Scientist: The target is the TRAM domain of RimO, the ribosomal protein uS12 methylthiotransferase of Chlorobium phaeobacteroides: RALEEKALKVLVEEVEDNLAFARTEYDAPEVDNECVLDTAGIDIRPGDFCMATIEESSAYELVGRIKN

The starting binder is an antibody Fv: VH: EVQLLESGGGLVQPGGSLRLSCAASGFTFSDHVMSWVRQAPGKGLEWVSSILVRKGRTYYADSVKGRFTISRDNSKNTLYLQMNSLRAEDTAVYYCAREPKYSRNDPDYFEVWGQGTTVTVSS VL: QAVLTQPASLSASPGASASLTCTLRSGFDVGDHIVYWYQQKPGSPPQYLLRYYTDSNKQQGSGVPSRFSGSKDASANAGILLISGLQSEDEADYYCMILDLTSKVFGGGTKLTVL

Folding the sequences together gives this model.
């Protein structure tokens, strides 16, 4: 019903190809899925915090985009 | 100097399997993201799959997911594509492609291409 | 998801300019994507030309003449490859590409004829 685009704060751990690999600081209890994020040409570095929008999810990963 | 040489193409029936190889030379193979890109006869380019450097993460086009498996053997400087459950629409020239060595601010593109190997899926 | 559309063919005269468009499907914003360009001549694999994100974030491929340049047309939601001072060797197929999530997406290609 309410499929709202949610921005999540993430800590970037790796960058490779056009992808950033990050973990969420999501407040949902004990969810610690890897986020695979399209950087969209933005200069993202390991150790950065950024906001991301999730578009796909599975049991083991969240796939989305870095927000400007 | 830098070379990518594909092999393993051929004629196969629908439902069959093939394994493509790409022999790399002239560079540090393990430092580069490697990809397969295909081109059906008279058609455009289609990305098939990529294998990343760190942790060997793999990604696939939806059209091949579950049927194709990309892999690499860094000790042999060789990229592979295992193709199962082949269909007529998989008929194409398959190119091996190398991305640049990772650098900050150097987004990924296909820098070096092999000559391609032809796969024909037909009864 | 993301789809890139290119006109199938384009003709231009030697010495003129050609503007090759690469239109991103509605629902996606070309401003959010680096647009990559490749050239392919008959019987050969593709070759990388250049990429364009913004005027301050672009890259020319090694050995690619400066008469090749990239840009974007925001109102058309399109990447643009401009080839000025057309030469007969520029006759080729041209492909655009973007990165979209974990996928790489090519346009259908434009055959450029120089006549």

How does it sit?

Colleague: Heavy CDR2 lies against target Glu14, Glu16 and Phe21, while light CDR3 meets target Asn18, Asp38 and Val63 through Arg65. Heavy Glu99 and Asp108 both put negative charge near target Asp17. Numbering is sequential along each chain, and residues not marked heavy or light are the target's. All structures and outcomes here are computed predictions, not measurements.

Scientist: What does heavy D108G do in the first round?

Colleague: The modelled interface improves, making this the running best. Heavy Asp108 hydrogen-bonds to the Asn18 backbone but presses its charge against Asp17. Glycine instead bonds to Asp17 through its backbone, and heavy Pro107 settles against Asn18. Relief of charge repulsion is the likely reason.

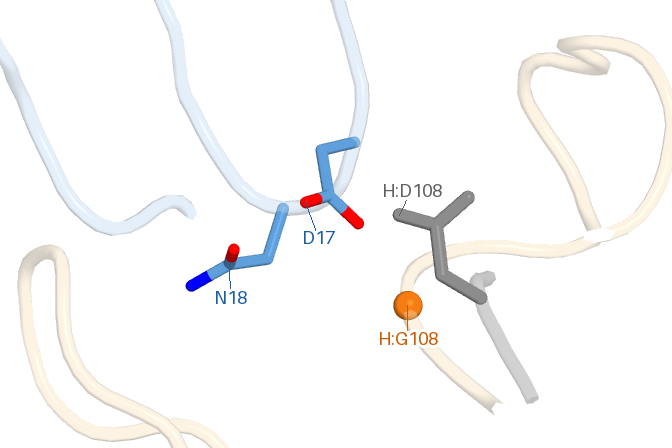
Heavy D108G beside Asp17 and Asn18, with the old side chain gray, the new one orange and target residues blue. These views use one predicted model apiece and draw its polar contacts as dashes; some don't hold up in repeat predictions, and the text doesn't count them.

Scientist: What about heavy K55N and Y102H with light L101Y?

Colleague: That scores far below the running best. Heavy Asn55 reduces a salt bridge with Glu14 to a hydrogen bond, and heavy Arg57 loses its bridge there too. Heavy His102 keeps the tyrosine's contacts. Light Tyr101 reaches Glu55 but gives up the leucine's contact with Glu56 and Arg65. Poorer charge pairing and a bulkier ring may both contribute.

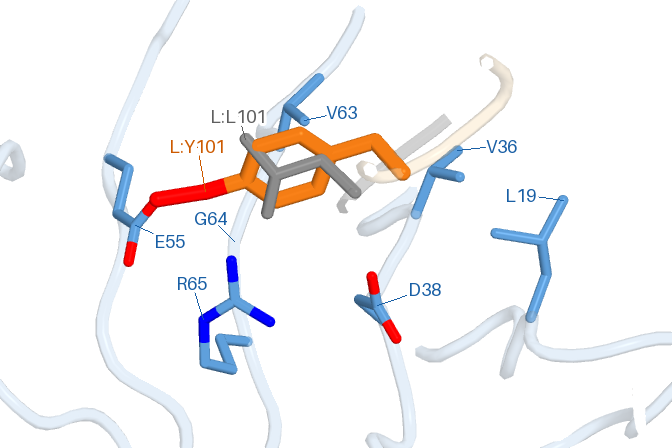
Light L101Y among target residues including Asp38, Glu55, Val63 and Arg65.

Scientist: And heavy L52F with P107R?

Colleague: The predicted effect is positive, and both swaps are kept. Heavy Phe52 covers Asp17 and Leu19 as well as the leucine's partners, Glu16 and Phe21. Heavy Arg107 trades the proline's Asn18 contact for one with Asp17, and hydrogen-bonds to Thr39 and the Ala40 backbone. A broader nonpolar face and a positive charge near an acid both plausibly help.

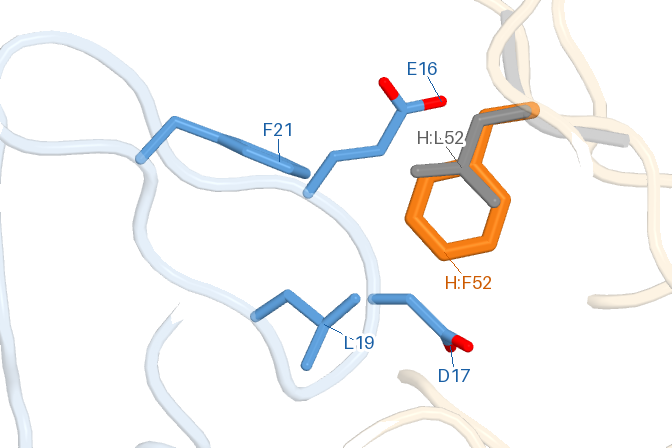
Heavy L52F with target Glu16, Asp17, Leu19 and Phe21.

Scientist: How does heavy R104N fare?

Colleague: It scores about level, so the running best stands. Heavy Arg104 forms a salt bridge with Asp43 but also sits against the like-charged Arg45, while asparagine makes no lasting contact. Losing an attraction and a repulsion together may cancel out.

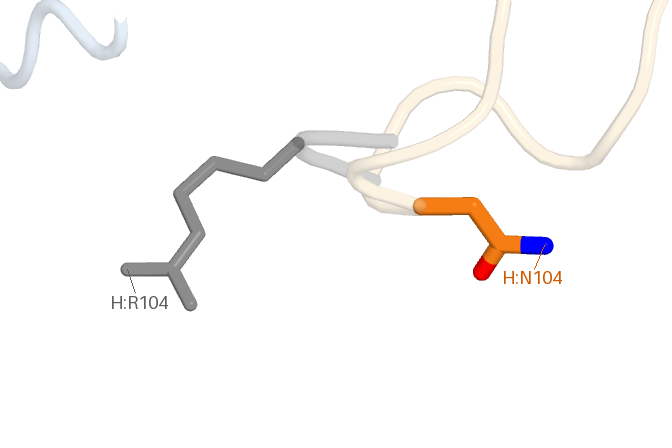
Heavy R104N, with the old binder laid onto the new pose and no target residue close enough to draw.

Scientist: Suppose the swaps are heavy V33I and R54I?

Colleague: The modelled interface is about as good as before, and neither is kept. Heavy Ile33 extends from Glu16 to Asp17, while heavy Phe52 slips off Phe21. Heavy Ile54 retains the arginine's contacts with Glu14 and Glu16, including a backbone hydrogen bond, which needs no particular side chain.

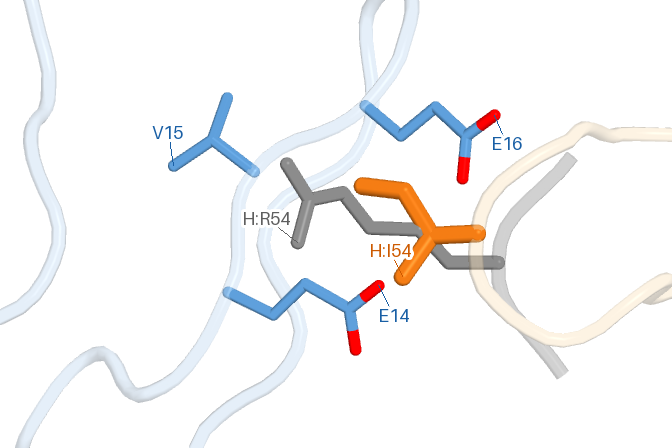
Heavy R54I alongside target Glu14, Val15 and Glu16.

Scientist: What comes of heavy R57L with E99D?

Colleague: The pair is computed to be unfavorable. Heavy Leu57 still touches Phe21 but cannot replace the arginine's salt bridges to Glu14 and Glu34, and heavy Lys55 also loses its Glu14 bridge. Heavy Asp99 leaves a negative charge near Asp17, as before. The lost charge pairs are the likelier cause, though neither swap is tested alone.

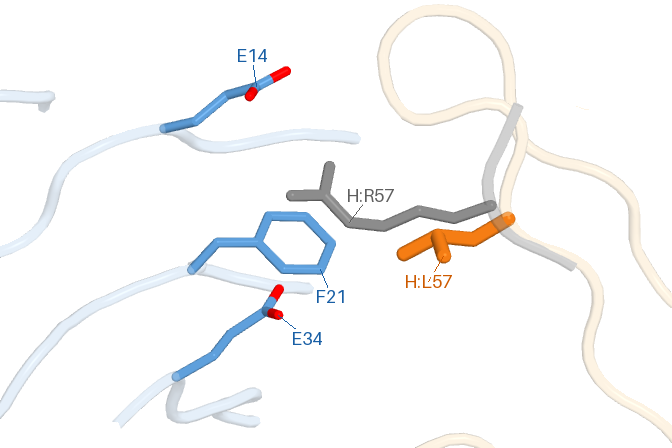
Heavy R57L with target Glu14, Phe21 and Glu34.

Scientist: And a round with heavy V53A, E99K and R107P?

Colleague: The modelled interface deteriorates. Heavy Ala53 preserves the backbone bond to Glu16, and heavy Lys99 removes a like charge beside Asp17. But heavy Pro107 gives up the arginine's hold on Asp17, Thr39 and Ala40, and heavy Tyr102 leaves Glu16 and Asp17. Those losses may outweigh any charge relief.

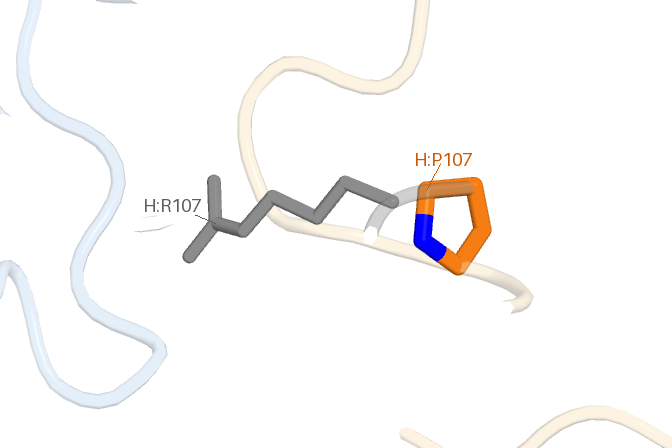
Heavy R107P, with the old binder overlaid on the new pose and no target residue near enough to show.

Scientist: What happens with heavy Y102N plus light F28L and L99N?

Colleague: This scores above the running best and replaces it. Where heavy Tyr102 rests against Val15 through Asp17, asparagine hydrogen-bonds to the Val15 and Asp17 backbones. Light Leu28 only grazes Arg65 and light Asn99 stays against Asn18, like their predecessors. Heavy Arg107 and Gly108 lose their bonds to Ala40 and Asp17, respectively. A small amide matching exposed backbone could explain the gain, but the credit belongs to the set.

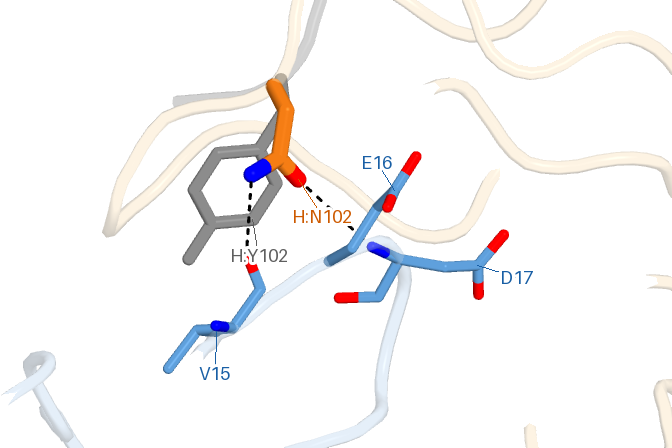
Heavy Y102N beside target Val15, Glu16 and Asp17.

Scientist: How about light I34N, D100V and L101E?

Colleague: The predicted effect is negative. Light Asn34 exchanges contact with Ala40 and Gly41 for a bond to the Ala40 backbone, and light Val100 forfeits the Arg65 salt bridge. Light Glu101 keeps its backbone bonds but leaves Gly64 and Arg65 and brings an acid near Glu55 and Glu56, probably adding repulsion.

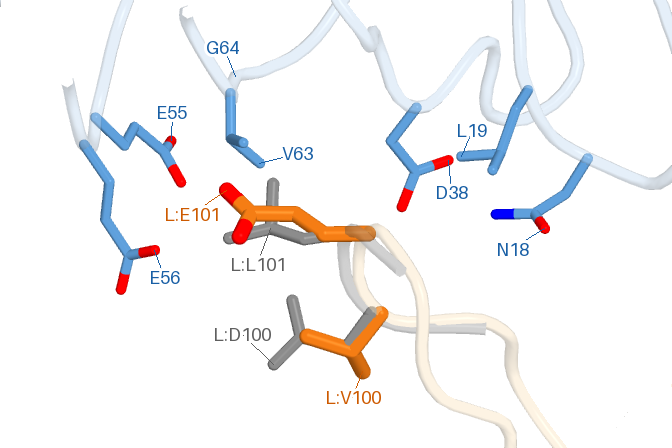
Light L101E and D100V with target residues including Asp38, Glu55, Glu56 and Val63.

Scientist: What if heavy V33I and R54I come with light D100H?

Colleague: The computed effect is neutral, so nothing carries forward. Heavy Ile33 again reaches Asp17, and heavy Ile54 keeps its backbone bond but lacks the Glu14 salt bridge that arginine now makes. Light His100 replaces the Arg65 salt bridge with a hydrogen bond while removing an acid near Asp38, perhaps an even trade.

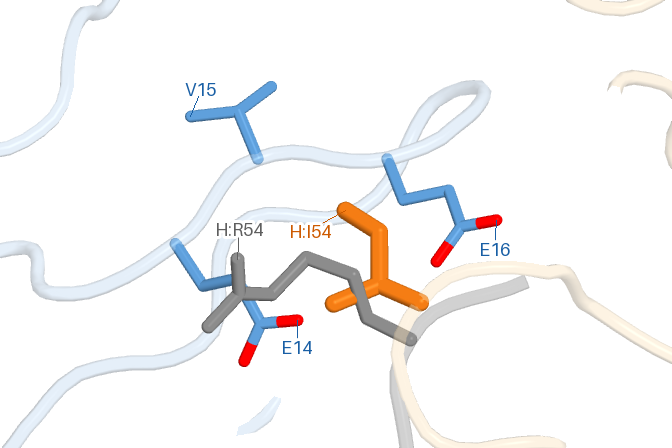
Heavy R54I near target Glu14, Val15 and Glu16.

Scientist: And heavy V33Y with R104K?

Colleague: Together they score below the running best. Heavy Tyr33 adds a bond to the Asp17 backbone, and heavy Lys104 pairs with Asp43 while remaining near Arg45. However, heavy Asn102 lets go of Val15 and Glu16, and heavy Arg54 loses its Glu14 bridge. The large ring may be disturbing its neighbors.

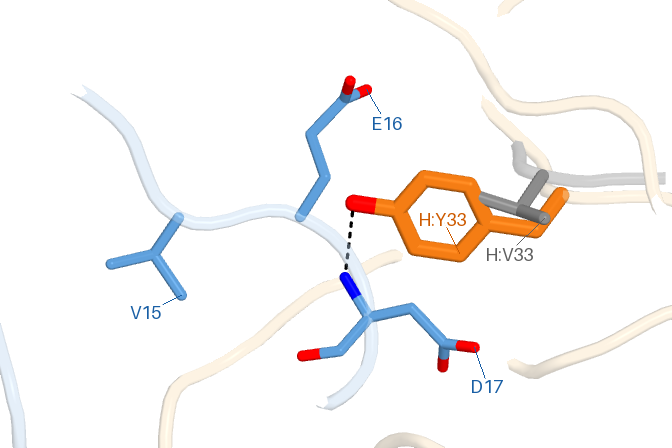
Heavy V33Y with target Val15, Glu16 and Asp17.

Scientist: What does light D100K do alone?

Colleague: It is computed to be unfavorable. Light Asp100 pairs with Arg65 despite the nearby Asp38, whereas lysine loses that bridge and only brushes Asp38. Light Leu101 also loses contact with Arg65, and a new bridge there from light Asp32 apparently fails to compensate. With the histidine result, this suggests light position 100 should engage Arg65.

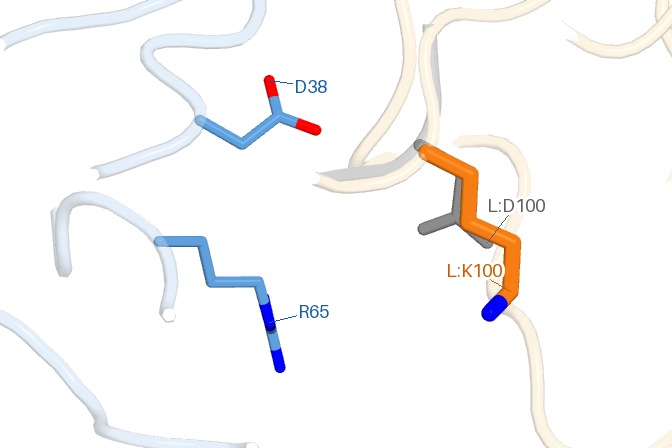
Light D100K with target Asp38 and Arg65.

Scientist: Where does heavy R54I with light H33Y land?

Colleague: About level with the running best, which stays. Heavy Ile54 again drops the Glu14 bridge but holds the backbone bond to Glu16. Light Tyr33 hydrogen-bonds to Arg65, which histidine scarcely reaches. The changes may offset each other, or both may matter little.

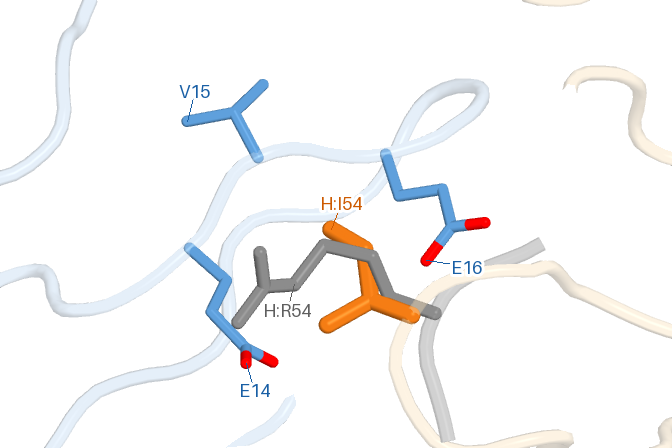
Heavy R54I next to target Glu14, Val15 and Glu16.

Scientist: What about heavy E99Y with light N99Q and K104N?

Colleague: Here the modelled interface deteriorates. Heavy Tyr99 replaces a like charge with a hydrogen bond to Asp17, and light Gln99 adds one to Asn18. But light Asn104 loses the lysine's salt bridge to Asp17, and heavy Arg107 releases Val15 and Thr39. The new bonds seem not to repay those losses.

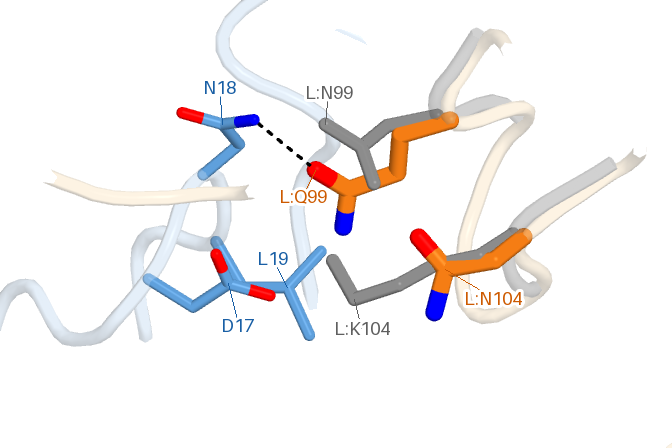
Light N99Q and K104N with target Asp17, Asn18 and Leu19.

Scientist: And heavy R54K, N102Q and R107N?

Colleague: The prediction hardly moves, and the running best stands. Heavy Lys54 trades the Glu14 bridge for a bond to the Val15 backbone. Heavy Gln102 bonds only to the Asp17 backbone, and heavy Asn107 still touches Asp17 without the arginine's hydrogen bonds. Light Tyr53 gains a bond to Ala40, but the contacts don't fully explain the tie.

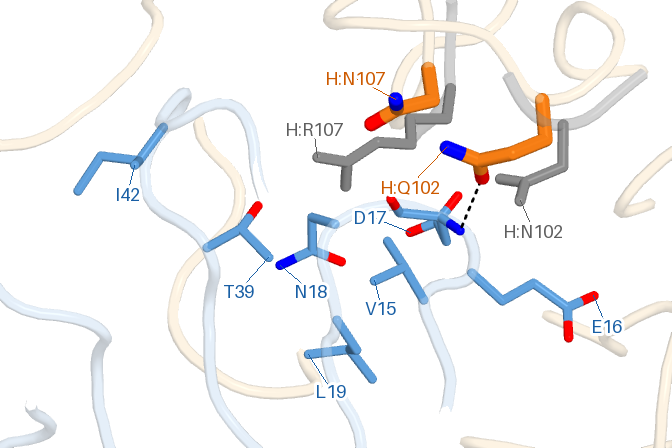
Heavy R107N and N102Q with target residues including Val15, Asp17 and Thr39.

Scientist: How do heavy V33I and F52Y fare with light N99H?

Colleague: They score much the same and are not kept. Heavy Ile33 reaches Asp17, heavy Tyr52 retains the ring's contacts while adding a bond to Asp17, and light His99 stays against Asn18. Heavy Arg107 loses Val15 and Thr39, possibly balancing the gains.

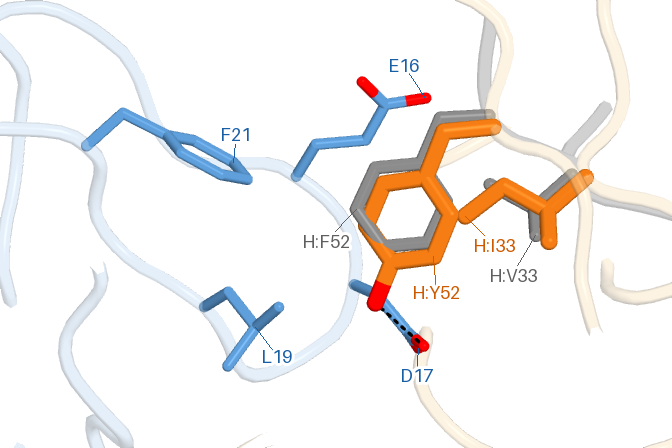
Heavy F52Y and V33I with target Glu16, Asp17, Leu19 and Phe21.

Scientist: Which design is best overall?

Colleague: The one carrying heavy L52F, Y102N, P107R and D108G with light F28L and L99N. It scores far above the start, with a confidently predicted interface.

Its sequence is: VH: EVQLLESGGGLVQPGGSLRLSCAASGFTFSDHVMSWVRQAPGKGLEWVSSIFVRKGRTYYADSVKGRFTISRDNSKNTLYLQMNSLRAEDTAVYYCAREPKNSRNDRGYFEVWGQGTTVTVSS VL: QAVLTQPASLSASPGASASLTCTLRSGLDVGDHIVYWYQQKPGSPPQYLLRYYTDSNKQQGSGVPSRFSGSKDASANAGILLISGLQSEDEADYYCMINDLTSKVFGGGTKLTVL

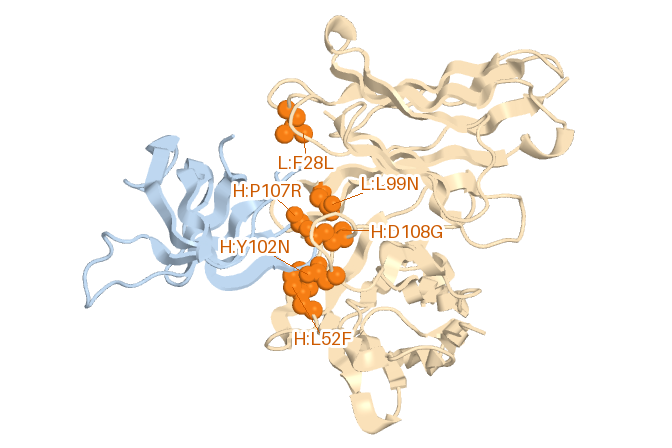
The whole final complex, target pale blue and binder pale orange, with side chains that differ from the start as orange spheres.

Scientist: So what does this target want from a binder?

Colleague: The predictions favor positive side chains facing its acids: heavy Lys55 and Arg57 at Glu14, the latter also at Glu34, and light Lys104 at Asp17. They favor an aromatic ring at heavy 52 over Leu19 and Phe21, an amide at heavy 102 for the target backbone, and glycine over aspartate at heavy 108. Heavy 107 suits arginine, though asparagine is tolerated in combination. Light 100 needs a partner for Arg65, and light 101 suits leucine against Val63 through Arg65. Heavy 54 and 104 appear more forgiving.

The predictions argue against lysine at light 100. Less certainly, since the swaps come in groups, they also disfavor glutamate or tyrosine at light 101, tyrosine at heavy 33, proline at heavy 107, and giving up the salt bridges of heavy Lys55, heavy Arg57 or light Lys104.